# Reading a minibinder interface on a rhodanese-like domain

A tryptophan on a short strand is the landmark of this site, offering a broad ring for packing and an NH group for hydrogen bonding. It belongs to our target, a rhodanese-like domain-containing protein from Bacillota, and the binder is a 69-residue helical minibinder. Every structure here is computed, and every binding outcome is inferred from those structures rather than measured.

Target sequence: MKELETIAFREIEKYKNDRNCIIIDLRSGEQFREGHVDGAWNIPYEYLEEARSMLPRQKLLLLYCERGGTAMLAGKELMEKGYRVKAAVGGFEH

Starting binder: PTRFGVQLYVLKNLVATGQADDAEEVLINLPGPVRRRLVAQLKKEQHQFEPEPRRALGRMIRRLEAFDQ

Predicted complex (target, then binder):
């Protein structure tokens, strides 16, 4: 069984211009509009299943939320579906 | 947000960031009616893209329309 890989939240924005990565903000649209990691796409966790099939399988998905719990949950779900993913430890606390 | 809206959002981000090839791969693997609806909307919004992503989107749309023949 593969273990979900993690990344420190403070390191995520360094990947904002990496074409092999997609940074995903799992928080609400309201939280995203108030502030977010530069380069992140806002896909609130409650809509992640609807968006999943649109996410390229060959990209590394870097997930963050407010404090890390949702990112770990979403990361396990995506990994089970064959996506490459790292979940942020910590998060965007606004 | 709707399923269609979220799907369109992801595709537009791929196109805008120069990743139209990735968007095309995703679209090819969708059911035809879903793909055609999304492509139609991308065509309607094509003018919103910067010139290079817009040209890449145009090429992608032509290939997808041929694929759907």
């Amino acid at each position: 069984m593969k273990e979900l890989e993690t990344i420190a939240f403070r390191e995520i924005e360094k990947y904002k211009n990496d074409r092999n990565c997609i940074i995903i903000d799992l928080r609400s649209g309201e939280q995203f509009r108030e502030g977010h990691v530069d380069g992140a796409w806002n896909i609130p966790y409650e809509y992640l299943e609807e968006a999943r099939s649109m996410l390229p399988r060959q990209k590394l998905l870097l997930l963050y939320c407010e404090r890390g719990g949702t990112a770990m949950l979403a990361g396990k779900e995506l990994m089970e579906k064959g996506y490459r993913v790292k979940a942020a430890v910590g998060g965007f606390e606004h | 947000p709707t399923r269609f809206g979220v799907q369109l959002y992801v595709l537009k981000n791929l196109v805008a960031t120069g990743q139209a090839d990735d968007a095309e791969e995703v679209l090819i693997n969708l059911p035809g009616p879903v793909r055609r609806r999304l492509v139609a909307q991308l065509k309607k919004e094509q003018h919103q893209f910067e010139p290079e992503p817009r040209r890449a989107l145009g090429r992608m749309i032509r290939r997808l329309e041929a694929f759907d023949q």

The binder's first helix runs from a helical stretch of the target, carrying Tyr47, Glu50, Ala51 and Met54, to the landmark Trp41 and its neighbor Asn42. Its second helix reaches the target's Met54, Pro56 and Lys59. Each variant is built on the best design so far and compared with it.

## The first helix and its partners on the target

The interaction between the target and the Val10→His variant is predicted to suffer greatly. Valine, in the binder's first helix, packs against the target's Met54; with histidine, the binder has no reliable placement. A larger, polar ring is probably a poor partner for this nonpolar patch.

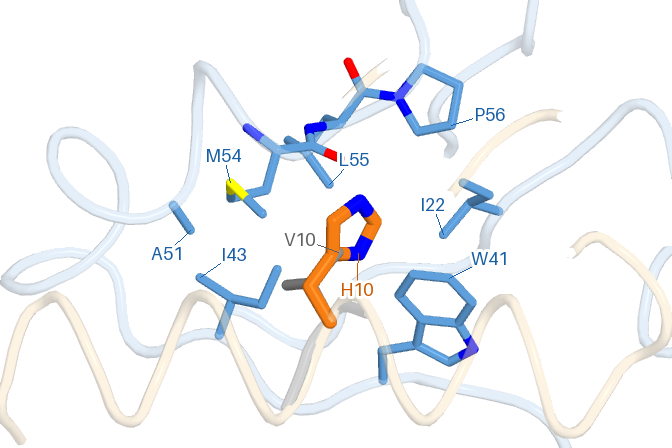
Val10→His is overlaid on the earlier pose near the target's Trp41, Ala51 and Met54, with the old side chain gray, the new one orange and target residues blue. Dashes in these pictures mark polar contacts in a single prediction; the description keeps to bonds found in a majority of the models.

For Pro1→Met, predicted affinity stays about level. Both residues rest against the target's Tyr47 from the binder's N-terminal loop, which suggests that either nonpolar side chain can serve. The substitution is not carried forward.

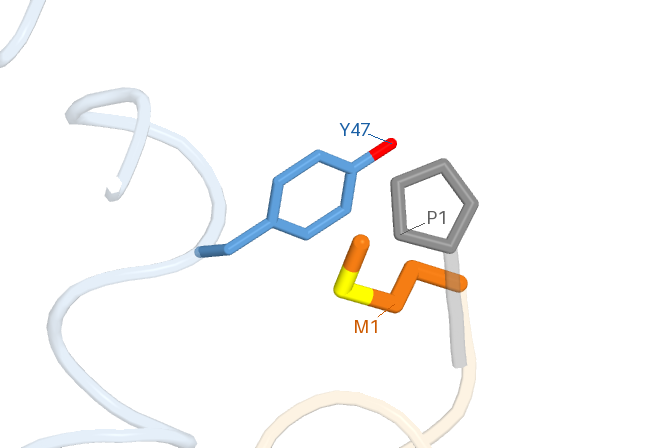
Pro1→Met is shown with the target's Tyr47.

Now, when it comes to Tyr9→Gln, modelled binding gets much worse. The binder's tyrosine packs against the target's Asn42 and hydrogen-bonds to its backbone, whereas the glutamine variant yields no trustworthy pose. Glutamine can form hydrogen bonds too, so the missing ring or the shorter reach may be the problem.

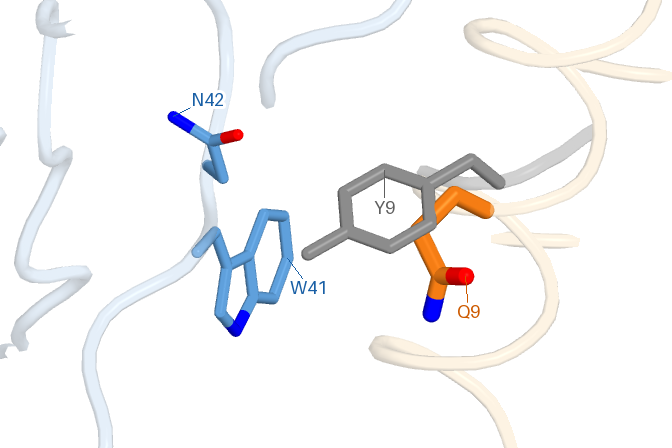
Tyr9→Gln is shown with the target's Trp41 and Asn42.

When Pro1→Gln and Leu11→Arg are introduced together, the complex is predicted to be far weaker. The original residues touch the target's Tyr47 and Met54, respectively, and the variant cannot be placed with confidence. A charge beside methionine is a plausible cost, but both nonpolar contacts change at once, so we cannot assign the blame.

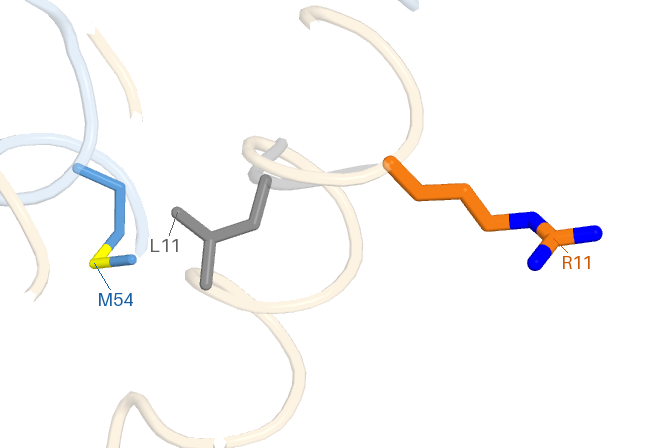
Leu11→Arg is overlaid on the earlier pose beside the target's Met54.

Set against the best design so far, the Tyr9→Asn variant is inferior in computed binding. Its pose is uncertain, leaving no dependable replacement for tyrosine's contacts with the target's Asn42. Asparagine is short and a poor helix former, although that does not explain why it loses less than glutamine.

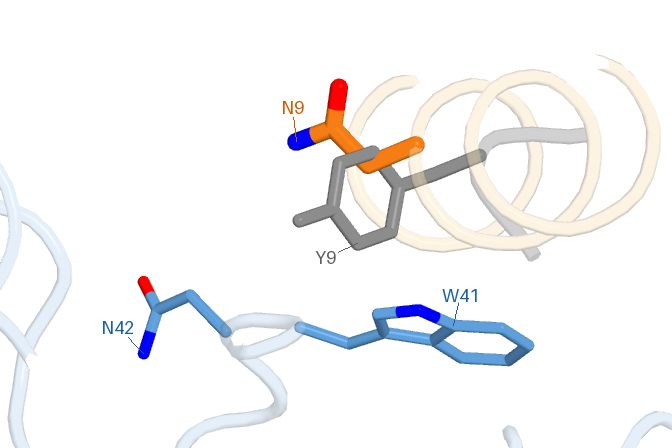
Tyr9→Asn is shown with the target's Trp41 and Asn42.

The predicted interaction with the Tyr9→Glu variant suffers badly, again without a well-defined pose. Glutamate lacks the ring that packs on the target's Asn42, and its carboxylate cannot normally donate a hydrogen bond. The common thread at this position seems to be that polarity alone does not replace tyrosine.

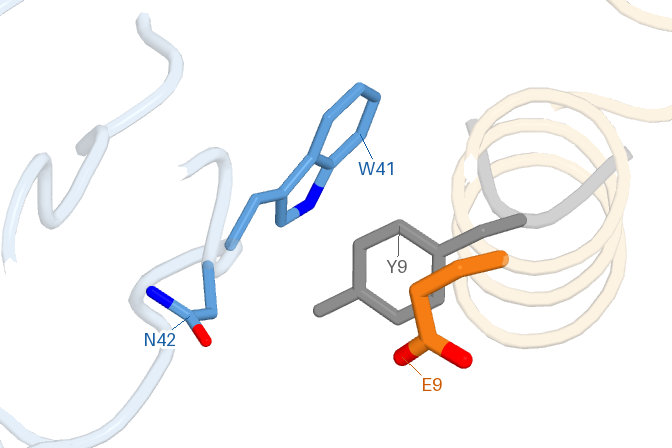
Tyr9→Glu is shown with the target's Trp41 and Asn42.

With Val10→Tyr, predicted affinity goes down. Valine's contact with the target's Met54 gives way to an uncertain binding arrangement. Both rings tried here may be too bulky, but size cannot be the whole story, since tyrosine is larger than histidine and costs less.

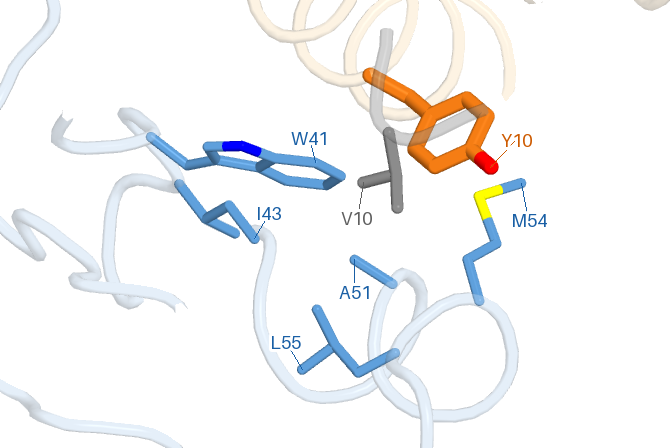
Val10→Tyr is shown among the target's Trp41, Ile43, Ala51, Met54 and Leu55.

As for Leu14→Asp combined with Glu25→Ala, modelled binding gets far worse. The binder's Leu14 packs against the target's Trp41 and Pro56, while Glu25, in the second helix, has no consistent contact. The variant finds no convincing pose. Burying a carboxylate against those rings is the likelier culprit, though the pair does not isolate it.

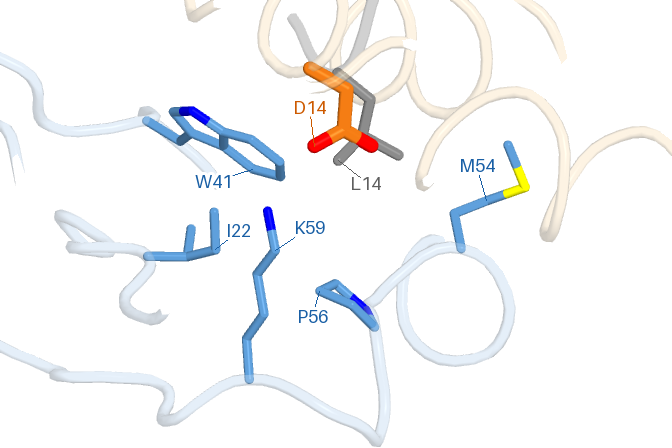
Leu14→Asp is shown near the target's Trp41, Met54, Pro56 and Lys59.

## The helical framework behind the contact face

When Gly5→Glu is introduced, the complex is predicted to be much tighter, and this variant becomes the best design so far. Neither residue makes a lasting contact with the target, yet the binder shifts. Its Val6 gains packing on the target's Tyr47, and its Tyr9 packs on Pro44 and hydrogen-bonds to the Asn42 side chain in place of the backbone. Meanwhile, the binder's Asn13 leaves the target's Trp41, and Leu14 leaves Pro56.

Why should a residue that touches nothing matter? Glycine is flexible and tends to destabilize helices, whereas glutamate suits a helix's early turns, where its charge complements the helix dipole. A reasonable inference is that the first helix becomes steadier and presents its side chains better.

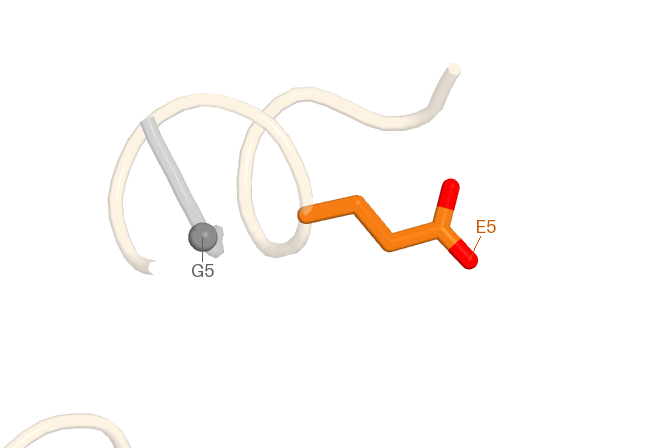
Gly5→Glu is shown with no target residue close enough to draw.

Compared with that design, the variant combining His47→Pro and Leu64→Val is superior in computed binding, and both substitutions join Glu5 in the best design so far. They lie in the binder's third and fourth helices and have no steady contact with the target before or after. Elsewhere, the binder's Thr17 gains packing on the target's Phe32. A small adjustment of the fold may be responsible, but neither substitution can be credited alone.

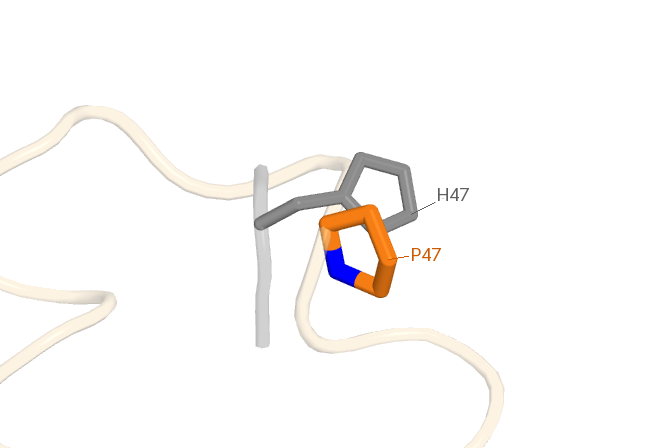
The binder's His47→Pro is shown with no target residue close enough to draw.

## The two ends of the first helix

The interaction between the target and the variant carrying Arg3→Gln and Asn13→His is expected to suffer. The binder's Arg3 forms a salt bridge with the target's Glu50, while glutamine only grazes Glu50 and Ser53. His13 keeps asparagine's packing on the target's Phe32, adds packing on Trp41 and Asn42, and hydrogen-bonds to the Asn42 backbone.

More contacts, then, need not mean a better design. The lost charge pair may outweigh them, or histidine may carry its own cost.

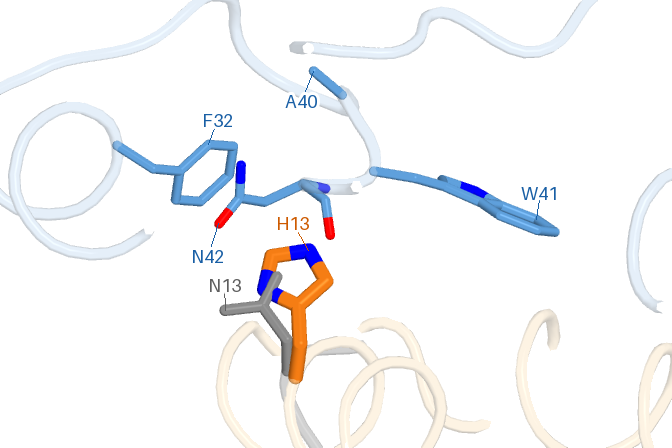
Asn13→His is shown with the target's Phe32, Ala40, Trp41 and Asn42.

For Leu14→Met together with Gln19→Met, predicted affinity is essentially flat, and neither is kept. Met14 packs on the target's Trp41 as leucine does. In the loop after the first helix, Met19 gives up glutamine's hydrogen bond to the target's Gly39 backbone but packs on both Gly39 and Trp41. The binder's Arg3 adds packing on Glu50, while its Thr17 loses Phe32. These gains and losses may simply cancel.

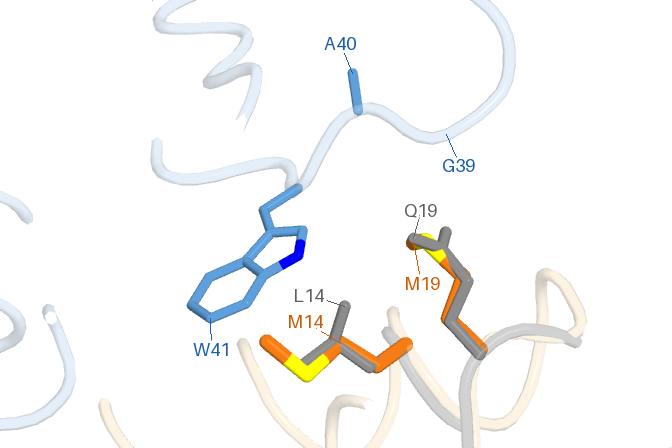
Gln19→Met and Leu14→Met are shown with the target's Gly39, Ala40 and Trp41.

## The binder's contacts along the Gly39 to Pro44 stretch

Turning to Tyr9→Asn in the current background, modelled binding gets much worse. The binder's tyrosine now hydrogen-bonds to the target's Asn42 and packs on Pro44 and Tyr47; with asparagine, no secure pose emerges. The penalty is larger than it was in the starting design, perhaps because the ring has more to do in the shifted pose.

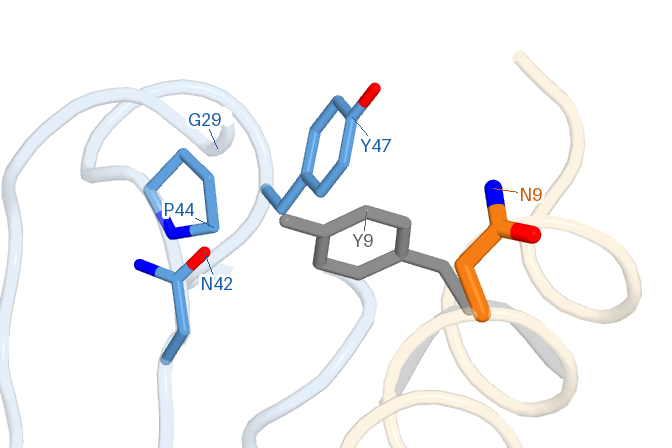
Tyr9→Asn is overlaid on the earlier pose near the target's Gly29, Asn42, Pro44 and Tyr47.

When Gln7→Glu and Leu14→Phe are introduced, the predicted complex is far weaker. The binder's Gln7 lies against the target's Met54 and its Leu14 against Trp41, but the variant's placement is unresolved. Glutamate brings a negative charge toward a helix that already carries the target's Glu50, and phenylalanine may crowd the tryptophan. Either or both could be responsible.

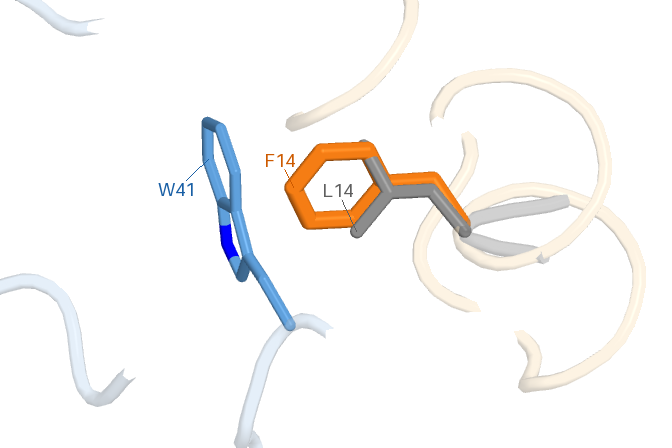
Leu14→Phe is overlaid on the earlier pose beside the target's Trp41.

Set against the best design so far, Gln19→Met on its own is markedly inferior in computed binding. Glutamine's hydrogen bond and packing at the target's Gly39 disappear, and methionine instead meets the target's Ile22 and Lys59. The binder shifts toward its starting contacts: Tyr9 returns to the Asn42 backbone, Asn13 to Trp41 and Leu14 to Pro56. Tyr9 also loses the Asn42 side chain and Pro44, and Val6 loses Tyr47.

Gln19 may therefore help hold the favored pose. Since the same substitution is neutral alongside Leu14→Met, Met14 appears to compensate, perhaps by letting Met19 settle against Trp41.

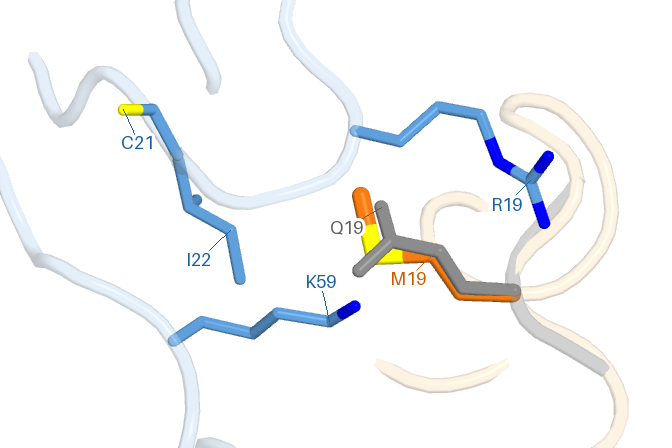
Gln19→Met is shown near the target's Arg19, Cys21, Ile22 and Lys59, with the old binder overlaid on the new pose.

## The center of the interface and the fourth helix

The interaction with the variant pairing Tyr9→Arg and Val10→Trp is predicted to suffer severely. Tyrosine's contacts with the target's Asn42, Pro44 and Tyr47 and valine's contact with Met54 give way to an unreliable pose. Their separate effects are unknown, but the result fits the earlier costs of removing the ring at position 9 and adding one at position 10.

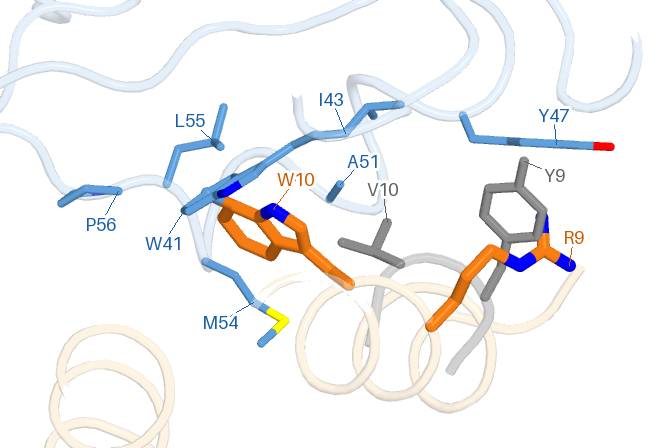
Val10→Trp and Tyr9→Arg are overlaid on the earlier pose near the target's Trp41, Tyr47, Ala51 and Met54.

With Arg63→Asn, predicted affinity holds about steady. Neither side chain, in the binder's fourth helix, has a persistent contact with the target, so a neutral result is unsurprising. Arginine is retained.

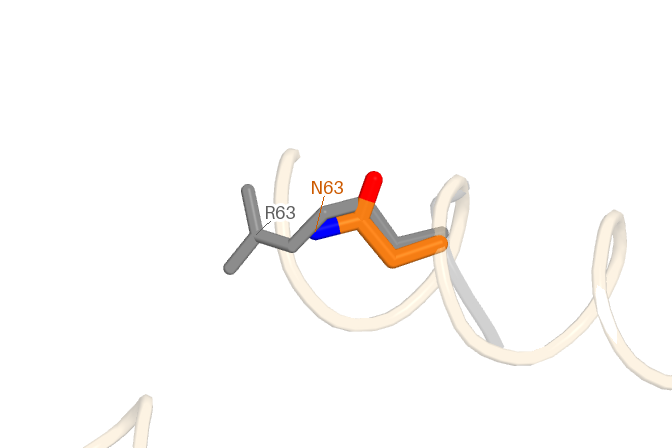
Arg63→Asn is shown with no target residue close enough to draw.

## The whole interface

The best design overall carries Gly5→Glu, His47→Pro and Leu64→Val. It has a confidently modelled interface and is predicted to bind far better than the start, although none of the three new residues makes a steady contact with the target.

Final binder: PTRFEVQLYVLKNLVATGQADDAEEVLINLPGPVRRRLVAQLKKEQPQFEPEPRRALGRMIRRVEAFDQ

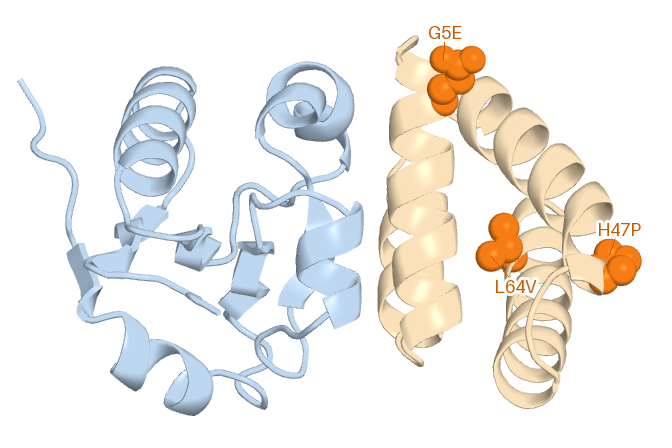
The final complex is shown with the target pale blue, the binder pale orange and the side chains that differ from the start as orange spheres.

The predictions favor a binder that covers the target's Met54 and Trp41 with aliphatic side chains of moderate size. The binder's Val10, Leu11 and Val26 meet Met54, along with the neutral Gln7, while Leu14 and Val26 meet Trp41. Position 9 is best served by tyrosine, whose hydroxyl reaches the target's Asn42 and whose ring packs on Pro44 and Tyr47. The binder's Val6 also touches Tyr47, as does position 1, where proline and methionine do about equally well.

Around this center, the favored design has polar partners. The binder's Arg3 pairs with the target's Glu50 and its Glu25 with Lys59, while its Asp22 hydrogen-bonds to Trp41 and its Gln19 to the Gly39 backbone. The binder's Asn13 and Thr17 lie against the target's Phe32.

The predictions argue against rings at position 10, nonaromatic polar residues at position 9, and methionine at position 19 while Leu14 remains. Less certainly, because those substitutions come in pairs, they discourage charges at positions 7, 11 and 14, phenylalanine at position 14, and the loss of Arg3. Behind the contact face, they favor glutamate over glycine at position 5, probably because this target is best met by a well-formed first helix.